Biochemist: The target is a DUF2963 domain-containing protein from Phytoplasma, possibly a single domain of it.

Target sequence: MKTIIEKFINNGRKKFIGEYDKETETAIKQIHYQPDGTSIKCVYEYDKNNKKPFKKTYYRSDEKILKSVYEYDKATGKLVKYTYYQFDGKTINFVTEYNKNTGNKVKKTHYQSDGKTIRKITEY

Starting minibinder: RVEIGDGDDTFIFRFEDDDDASNEEEIEVLKDLMERLEEEMQQEEDEDEREFMQEFYQDLRDALDTLEEQEA

The predicted pose of the binder on its target:
């Protein structure tokens, strides 16, 4: 069963809704809202079995236009991939990759405006 | 359902099997969330996203402080 945590501001507008798994004592999902209380600002997702984050998604505005996505290694809980999108929320701007054990940057790939042609690679 | 706050922000806890959460259960949830955020904020890529996590951490800290004062 899950425990729901809600945070409200300004006459009951939603600011945050969190799901918590009582049996494993871990957060599972958090939804944070834009100031309008209906549009999603970001979503955090956790693995209930190991209590580590596995994904975070940010949006640019109230229309679910993607801004960025964090992806984590479920075993270590360390960030392994960060994807940043162009303003259309569909075309990749750049991707940063990390070592799952150290958390250090390994490679950052910048793309041309088509989101497919590599413009630049930085290796660390 | 327990409301925590001073009028601008309110945390509400709901348990699917139980209408009421104990203060101890709420404190455990808040502490768990704060501990996770401390680790996650160190891994941020974007300054605005990091600042957002810091604001959320402070909101949890304020709620925790309120619950601990209610136990006194």

Structural biologist: Every structure and effect here is a computed prediction, not a measurement.

Biochemist: Would the binder mutant Thr10Ile/Ile12Ser/Glu49Val/Phe52Asp bind more weakly or strongly than the starting design?

Structural biologist: Far more weakly, the prediction says, with no reliable placement. Originally, binder residues 10 and 12 pair backbones with target Phe8 and Glu6, Glu49 bonds to target Tyr58's neighbors Tyr70 and Tyr82, and Phe52 rests against target His32, Lys41 and Cys42. Any of the edits could be responsible.

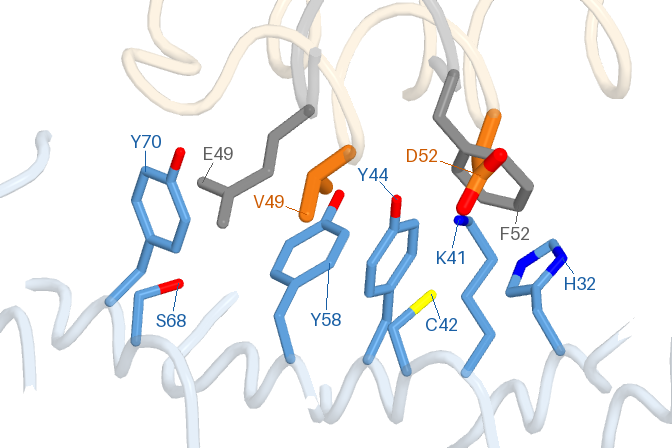
Glu49Val and Phe52Asp overlaid on the earlier pose near target His32, Cys42, Tyr58 and Tyr70, with old side chains gray, new ones orange and target residues blue. In every panel, a dashed line is a polar contact in that particular model; only those that persist from model to model count as bonds in the text.

Biochemist: Is Phe56Tyr predicted to bind less or more avidly?

Structural biologist: Much less avidly. The binder's Phe56, in its second helix, nestles against target Phe16, Gln30 and His32. Tyrosine adds only a hydroxyl, yet no dependable complex emerges to show why that matters.

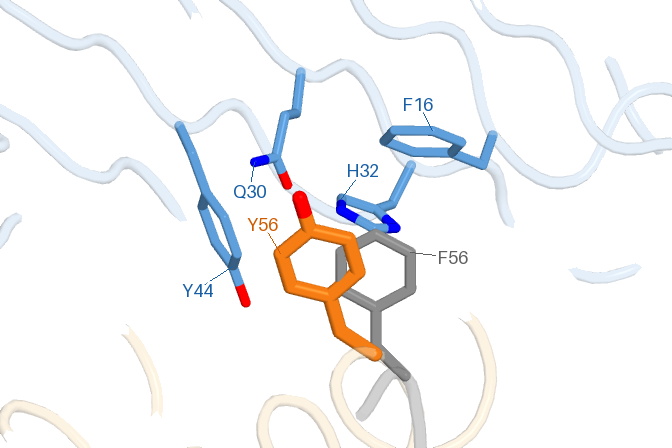
Phe56Tyr overlaid on the earlier pose beside target Phe16, Gln30 and His32.

Biochemist: Is binding impaired by Arg14Phe/Asp59Trp?

Structural biologist: Yes, severely in the model, which cannot settle on an arrangement. Binder Arg14 forms a salt bridge with target Glu6, and Asp59 with target Lys7 and Lys15. Aromatic replacements cannot keep these charge pairs, a plausible cause.

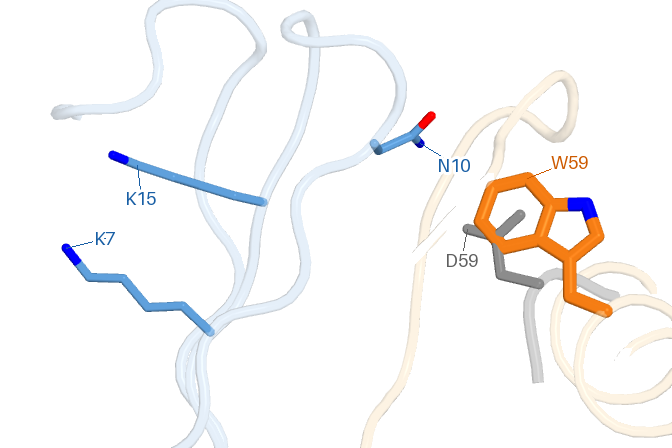
Asp59Trp with target Lys7, Asn10 and Lys15.

Biochemist: Would Phe13Ile/Glu16Asp/Arg36Phe/Glu44Lys weaken or strengthen binding?

Structural biologist: Weaken it greatly, by prediction, leaving the docking uncertain. Beforehand, binder Phe13 touches target Ile5, Glu16 bonds to the target's Lys2 backbone, and Glu44 grazes target Tyr70. Binder Arg36 hydrogen-bonds to target Thr26 and the Lys51 backbone, which a phenyl ring cannot do, but its share of the loss is unknown.

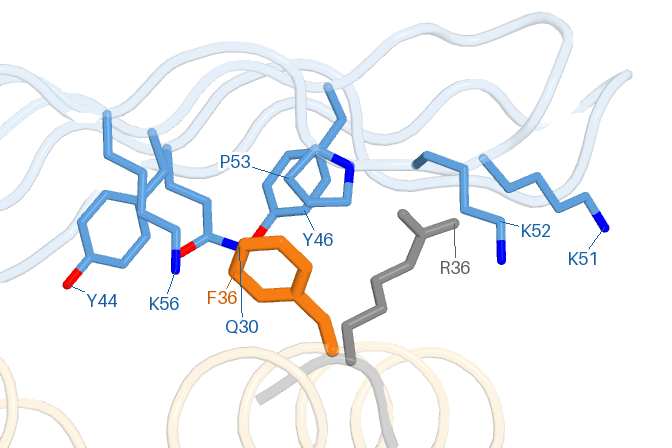
Arg36Phe overlaid on the earlier pose near target Tyr46, Lys51, Lys52 and Pro53.

Biochemist: And Phe11Leu/Asp32Glu/Glu44Arg/Met53Val, less avid or more?

Structural biologist: Much less, as computed, without a trustworthy pose. Binder Phe11 originally lies against target Lys7 and Asp32 against target Tyr20, while Glu44 and Met53 make only glancing contact. These contacts single out no cause.

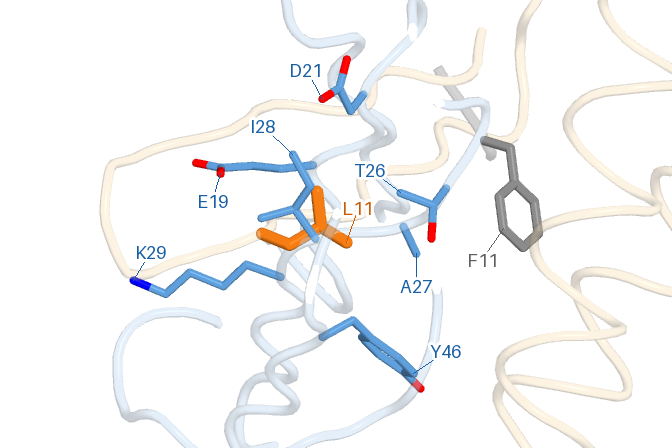
Phe11Leu overlaid on the earlier pose, with target Glu19, Thr26, Ala27, Ile28 and Tyr46.

Biochemist: Does Glu45Gln impair binding?

Structural biologist: Yes, the predicted loss is large, and the binder's position becomes unclear. Its loop residue Glu45 contacts target Tyr82, hydrogen-bonds to Tyr98 and pairs with Lys105. Glutamine keeps the shape but not the charge, so the salt bridge may matter in this design.

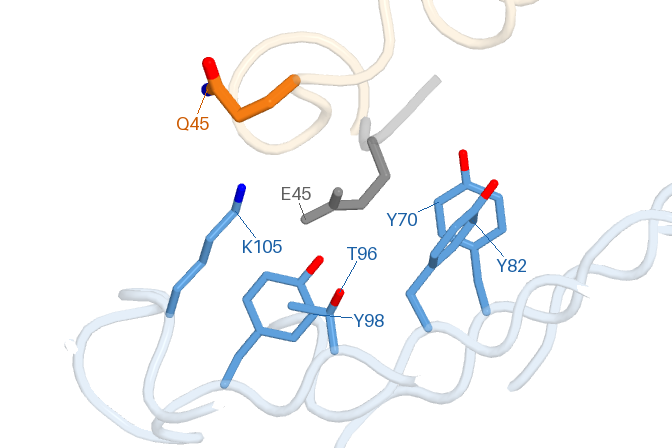
Glu45Gln overlaid on the earlier pose near target Tyr82, Tyr98 and Lys105.

Biochemist: Would Phe56Glu bind more weakly or more strongly?

Structural biologist: Far more weakly, most likely, since no convincing complex is predicted. A carboxylate is presumably a poor substitute for the ring that meets target Phe16, Gln30 and His32.

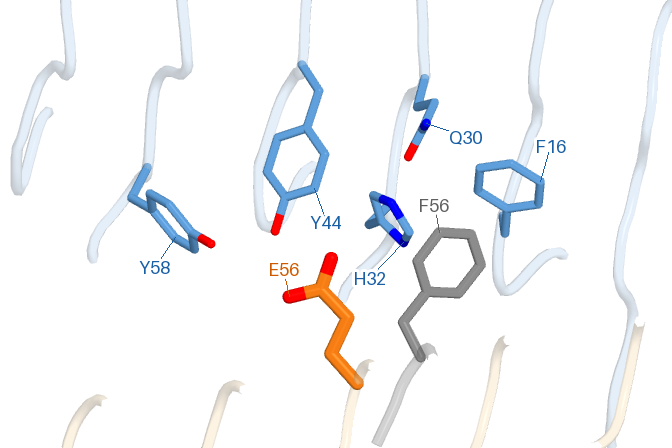
Phe56Glu overlaid on the earlier pose beside target Phe16, Gln30 and His32.

Biochemist: Is Glu16Asp alone less or more avid?

Structural biologist: About equally avid in the prediction. This binder loop residue already bonds to the target's Lys2 backbone. As aspartate it pairs backbone to backbone and sits against Lys2, while binder Gln43 loses touch with target Leu79. Either acid seems acceptable, and the starting sequence remains the working design.

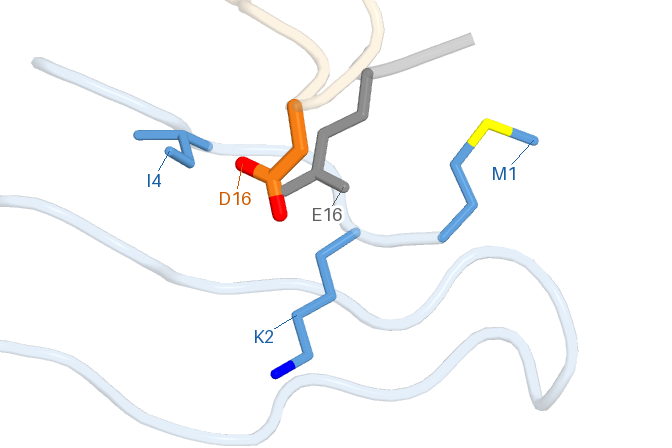
Glu16Asp with target Met1, Lys2 and Ile4.

Biochemist: Is binding impaired by Arg36Gln?

Structural biologist: Not at all; predicted binding is enhanced. In the binder's first helix, glutamine keeps arginine's hydrogen bonds to target Thr26 and the Lys51 backbone, gives up Tyr46 and adds a bond to the Ala27 backbone. Binder Asp32 also gains a hydrogen bond to target Tyr20. A neutral amide may suit this lysine-rich neighborhood better than a positive charge. This becomes the working design.

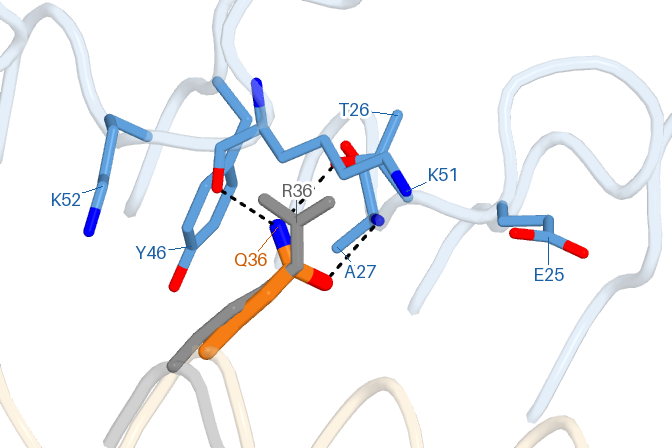
Arg36Gln with target Thr26, Ala27, Tyr46 and Lys51.

Biochemist: Would Thr10Val/Phe15Asn bind more weakly or strongly than that?

Structural biologist: More strongly, the model suggests. Binder Val10 retains the backbone pairing with target Phe8. Where Phe15 simply touched target Thr3, Asn15 hydrogen-bonds to Thr3 and Lys22. Binder Asp8 also engages target Asn10 and Asn11, though Gln36 releases target Thr26 and Ala27. Valine favors strands and asparagine suits polar partners, so either could help. Both are carried forward.

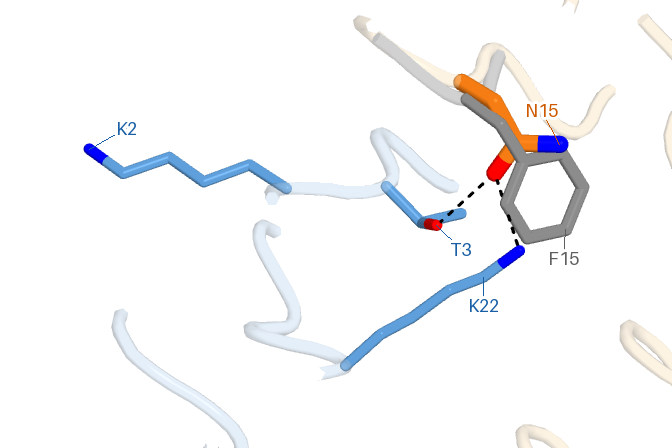
Phe15Asn with target Lys2, Thr3 and Lys22.

Biochemist: Is Asp8Gly/Glu55Asp less or more avid?

Structural biologist: Much less, by prediction. Binder Asp8 lies against target Asn10 and Asn11 and pairs with the latter's backbone, whereas glycine only brushes Phe8 and Asn10. Binder residue 55 keeps its salt bridge to target Lys15. A loosened loop is the likelier explanation, though neither edit is isolated.

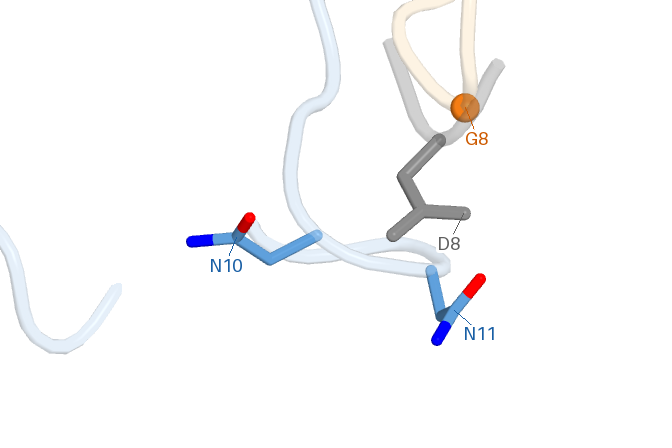
Asp8Gly with target Asn10 and Asn11.

Biochemist: Does Arg14Tyr/Asp32Leu/Gln36Tyr/Gln43Ile impair binding?

Structural biologist: Yes, heavily in the model. Binder Tyr14 keeps the strand pairing but trades the salt bridge to target Glu6 for a hydrogen bond. Leu32 abandons target Tyr20 for Thr26, and Ile43 has no lasting partner. Tyr36 gains contact with target Tyr44, Tyr46 and Pro53, which apparently cannot offset the combined losses.

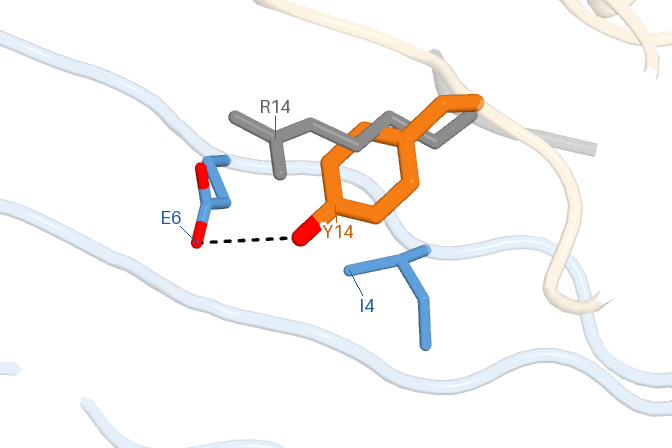
Arg14Tyr with target Ile4 and Glu6.

Biochemist: Would Glu51Ala/Phe56Tyr make binding weaker or stronger?

Structural biologist: Far weaker, with no credible predicted pose. Binder Glu51 has no persistent target contact, whereas Phe56 meets target Phe16, Gln30 and His32. Suspicion falls on the tyrosine, given its earlier result, but an indirect effect of alanine remains possible.

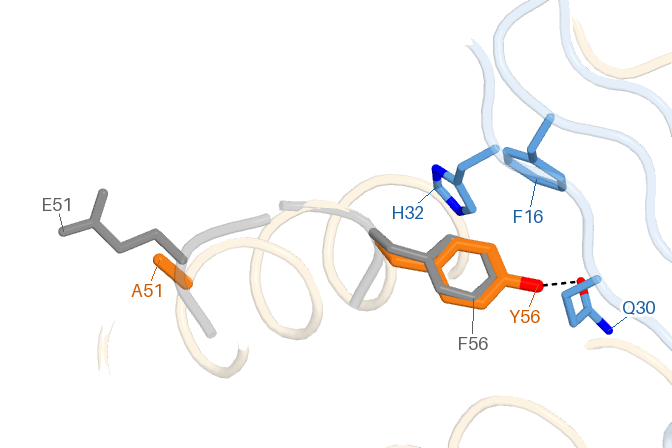
Glu51Ala/Phe56Tyr with target Phe16, Gln30 and His32.

Biochemist: And Asp19Ser/Gln43Glu, less avid or more?

Structural biologist: More avid, as modelled. Binder residue 19 goes from no stable contact to skimming target Met1, which Asn15 now touches too. Residue 43 remains at the fringe of target Tyr70, Tyr72 and Leu79. These small shifts do not explain the gain. Both edits join the working design.

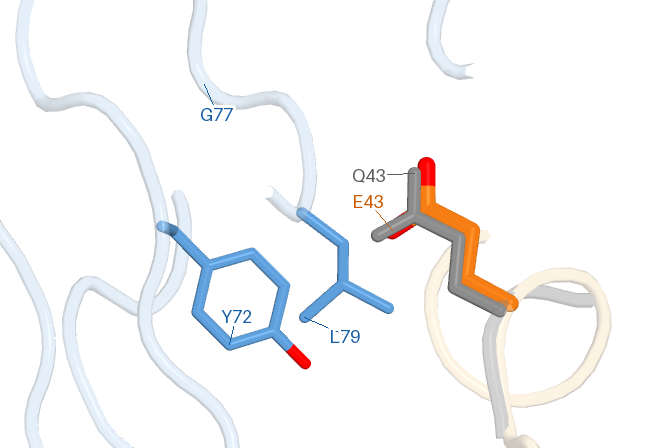
Gln43Glu with target Tyr72, Gly77 and Leu79.

Biochemist: Does Phe56Tyr alone impair binding in this background?

Structural biologist: Yes, predicted binding falls, though less drastically than before. Tyrosine stays against target Phe16 and His32 and turns the Gln30 contact into a hydrogen bond, while binder Asp8 loses one to target Asn11. The ring evidently can fit, and the local contacts leave the decline unexplained.

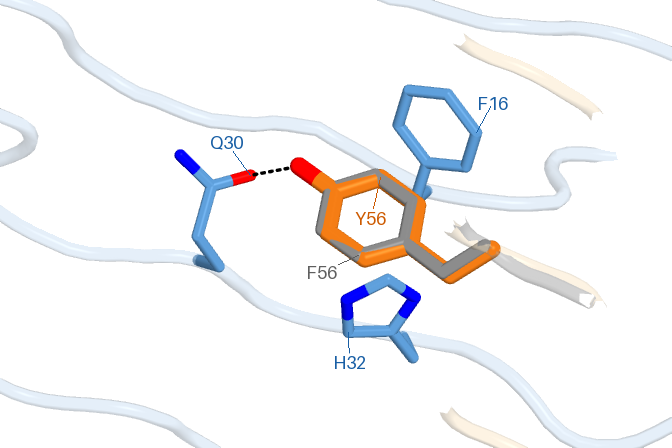
Phe56Tyr with target Phe16, Gln30 and His32.

Biochemist: Would Val29Tyr/Glu55Pro bind more weakly or strongly?

Structural biologist: Much more weakly, by prediction, with no clear binding mode. Binder Val29 fits against target Tyr20 and Lys22, where tyrosine might be crowded. Proline removes Glu55's salt bridge to target Lys15 and could distort the second helix. Either might suffice.

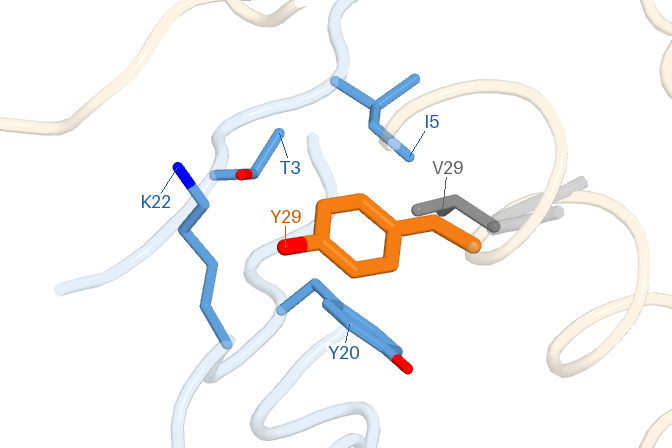
Val29Tyr with target Thr3, Ile5, Tyr20 and Lys22.

Biochemist: Is Asn15Asp less or more avid?

Structural biologist: Far less, the computation says. Aspartate keeps asparagine's contacts with target Met1 and Thr3, and converts the Lys22 hydrogen bond into a salt bridge. However, binder Val29 loses target Lys22, Glu44 loses target Lys56, and Glu49 loses target Ser68. The new charge may unsettle the wider fit.

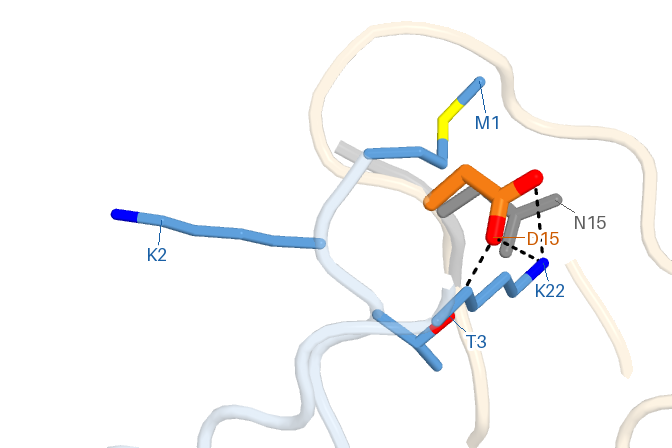
Asn15Asp with target Met1, Lys2, Thr3 and Lys22.

Biochemist: Is binding impaired by Phe13Ile/Glu40Ile/Met41Ile/Phe56Tyr?

Structural biologist: No, it is predicted to improve, and all the edits are kept. Binder Ile40 gives up glutamate's hydrogen bond to target Tyr46 and salt bridge to Lys56, settling against Tyr46, Lys52 and Pro53, whose rings and aliphatic carbons plausibly suit it. Ile13 touches target Ile5 more lightly than phenylalanine did, Ile41 stays off the interface, and Tyr56 keeps the old ring's partners. Binder Gln36 regains target Thr26. No single edit earns the credit, and tyrosine's effect appears to depend on context.

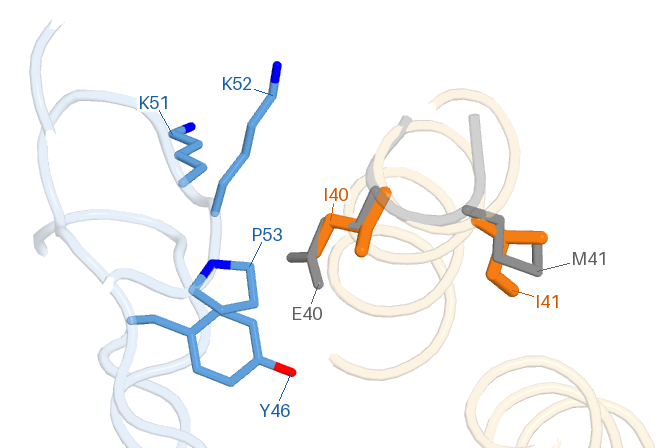
Glu40Ile and Met41Ile, with the old binder overlaid on the new pose, near target Tyr46, Lys51, Lys52 and Pro53.

Biochemist: Which design is best overall?

Structural biologist: This last mutant, with a confidently modelled interface and far better predicted binding than the start. It carries Thr10Val/Phe13Ile/Phe15Asn/Asp19Ser/Arg36Gln/Glu40Ile/Met41Ile/Gln43Glu/Phe56Tyr.

Final sequence: RVEIGDGDDVFIIRNEDDSDASNEEEIEVLKDLMEQLEEIIQEEEDEDEREFMQEYYQDLRDALDTLEEQEA

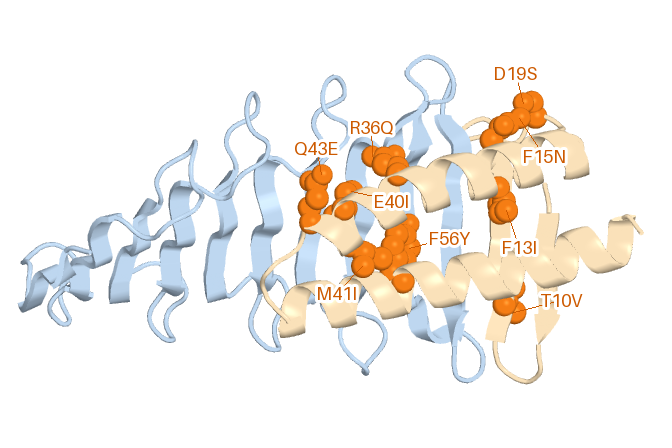
The final complex, target pale blue and binder pale orange, with side chains changed from the start as orange spheres.

Biochemist: What does this target want from a binder?

Structural biologist: The predictions favor a strand paired along the target's first strand, with binder Val10, Ile12, Arg14 and Glu16 bonding to the backbones of target Phe8, Glu6, Ile4 and Lys2. Binder Asp8 extends that pairing to target Asn11, Arg14 supplies a positive charge for target Glu6, and position 15 prefers a neutral amide near target Lys22.

On the binder's first helix, they favor compact Val29 against target Tyr20 and glutamine at 36 for target Thr26 and nearby backbone. Nonpolar Ile40 suits target Tyr46 and Pro53, at least alongside its companion edits. The second helix offers aromatic rings at 52 and 56 around target His32. Binder acids meet target lysines: Glu43 with Lys52, Glu44 and Glu49 with Lys56, Glu55 with Lys15, and Asp59 with Lys7 and Lys15.

The predictions argue against acids at binder positions 15 and 56, neutralizing Glu45 in the starting design, and introducing Tyr56 alone. Glycine at 8, proline at 55 and aromatics at 14, 29, 36 or 59 also look risky, though each appears only alongside other edits.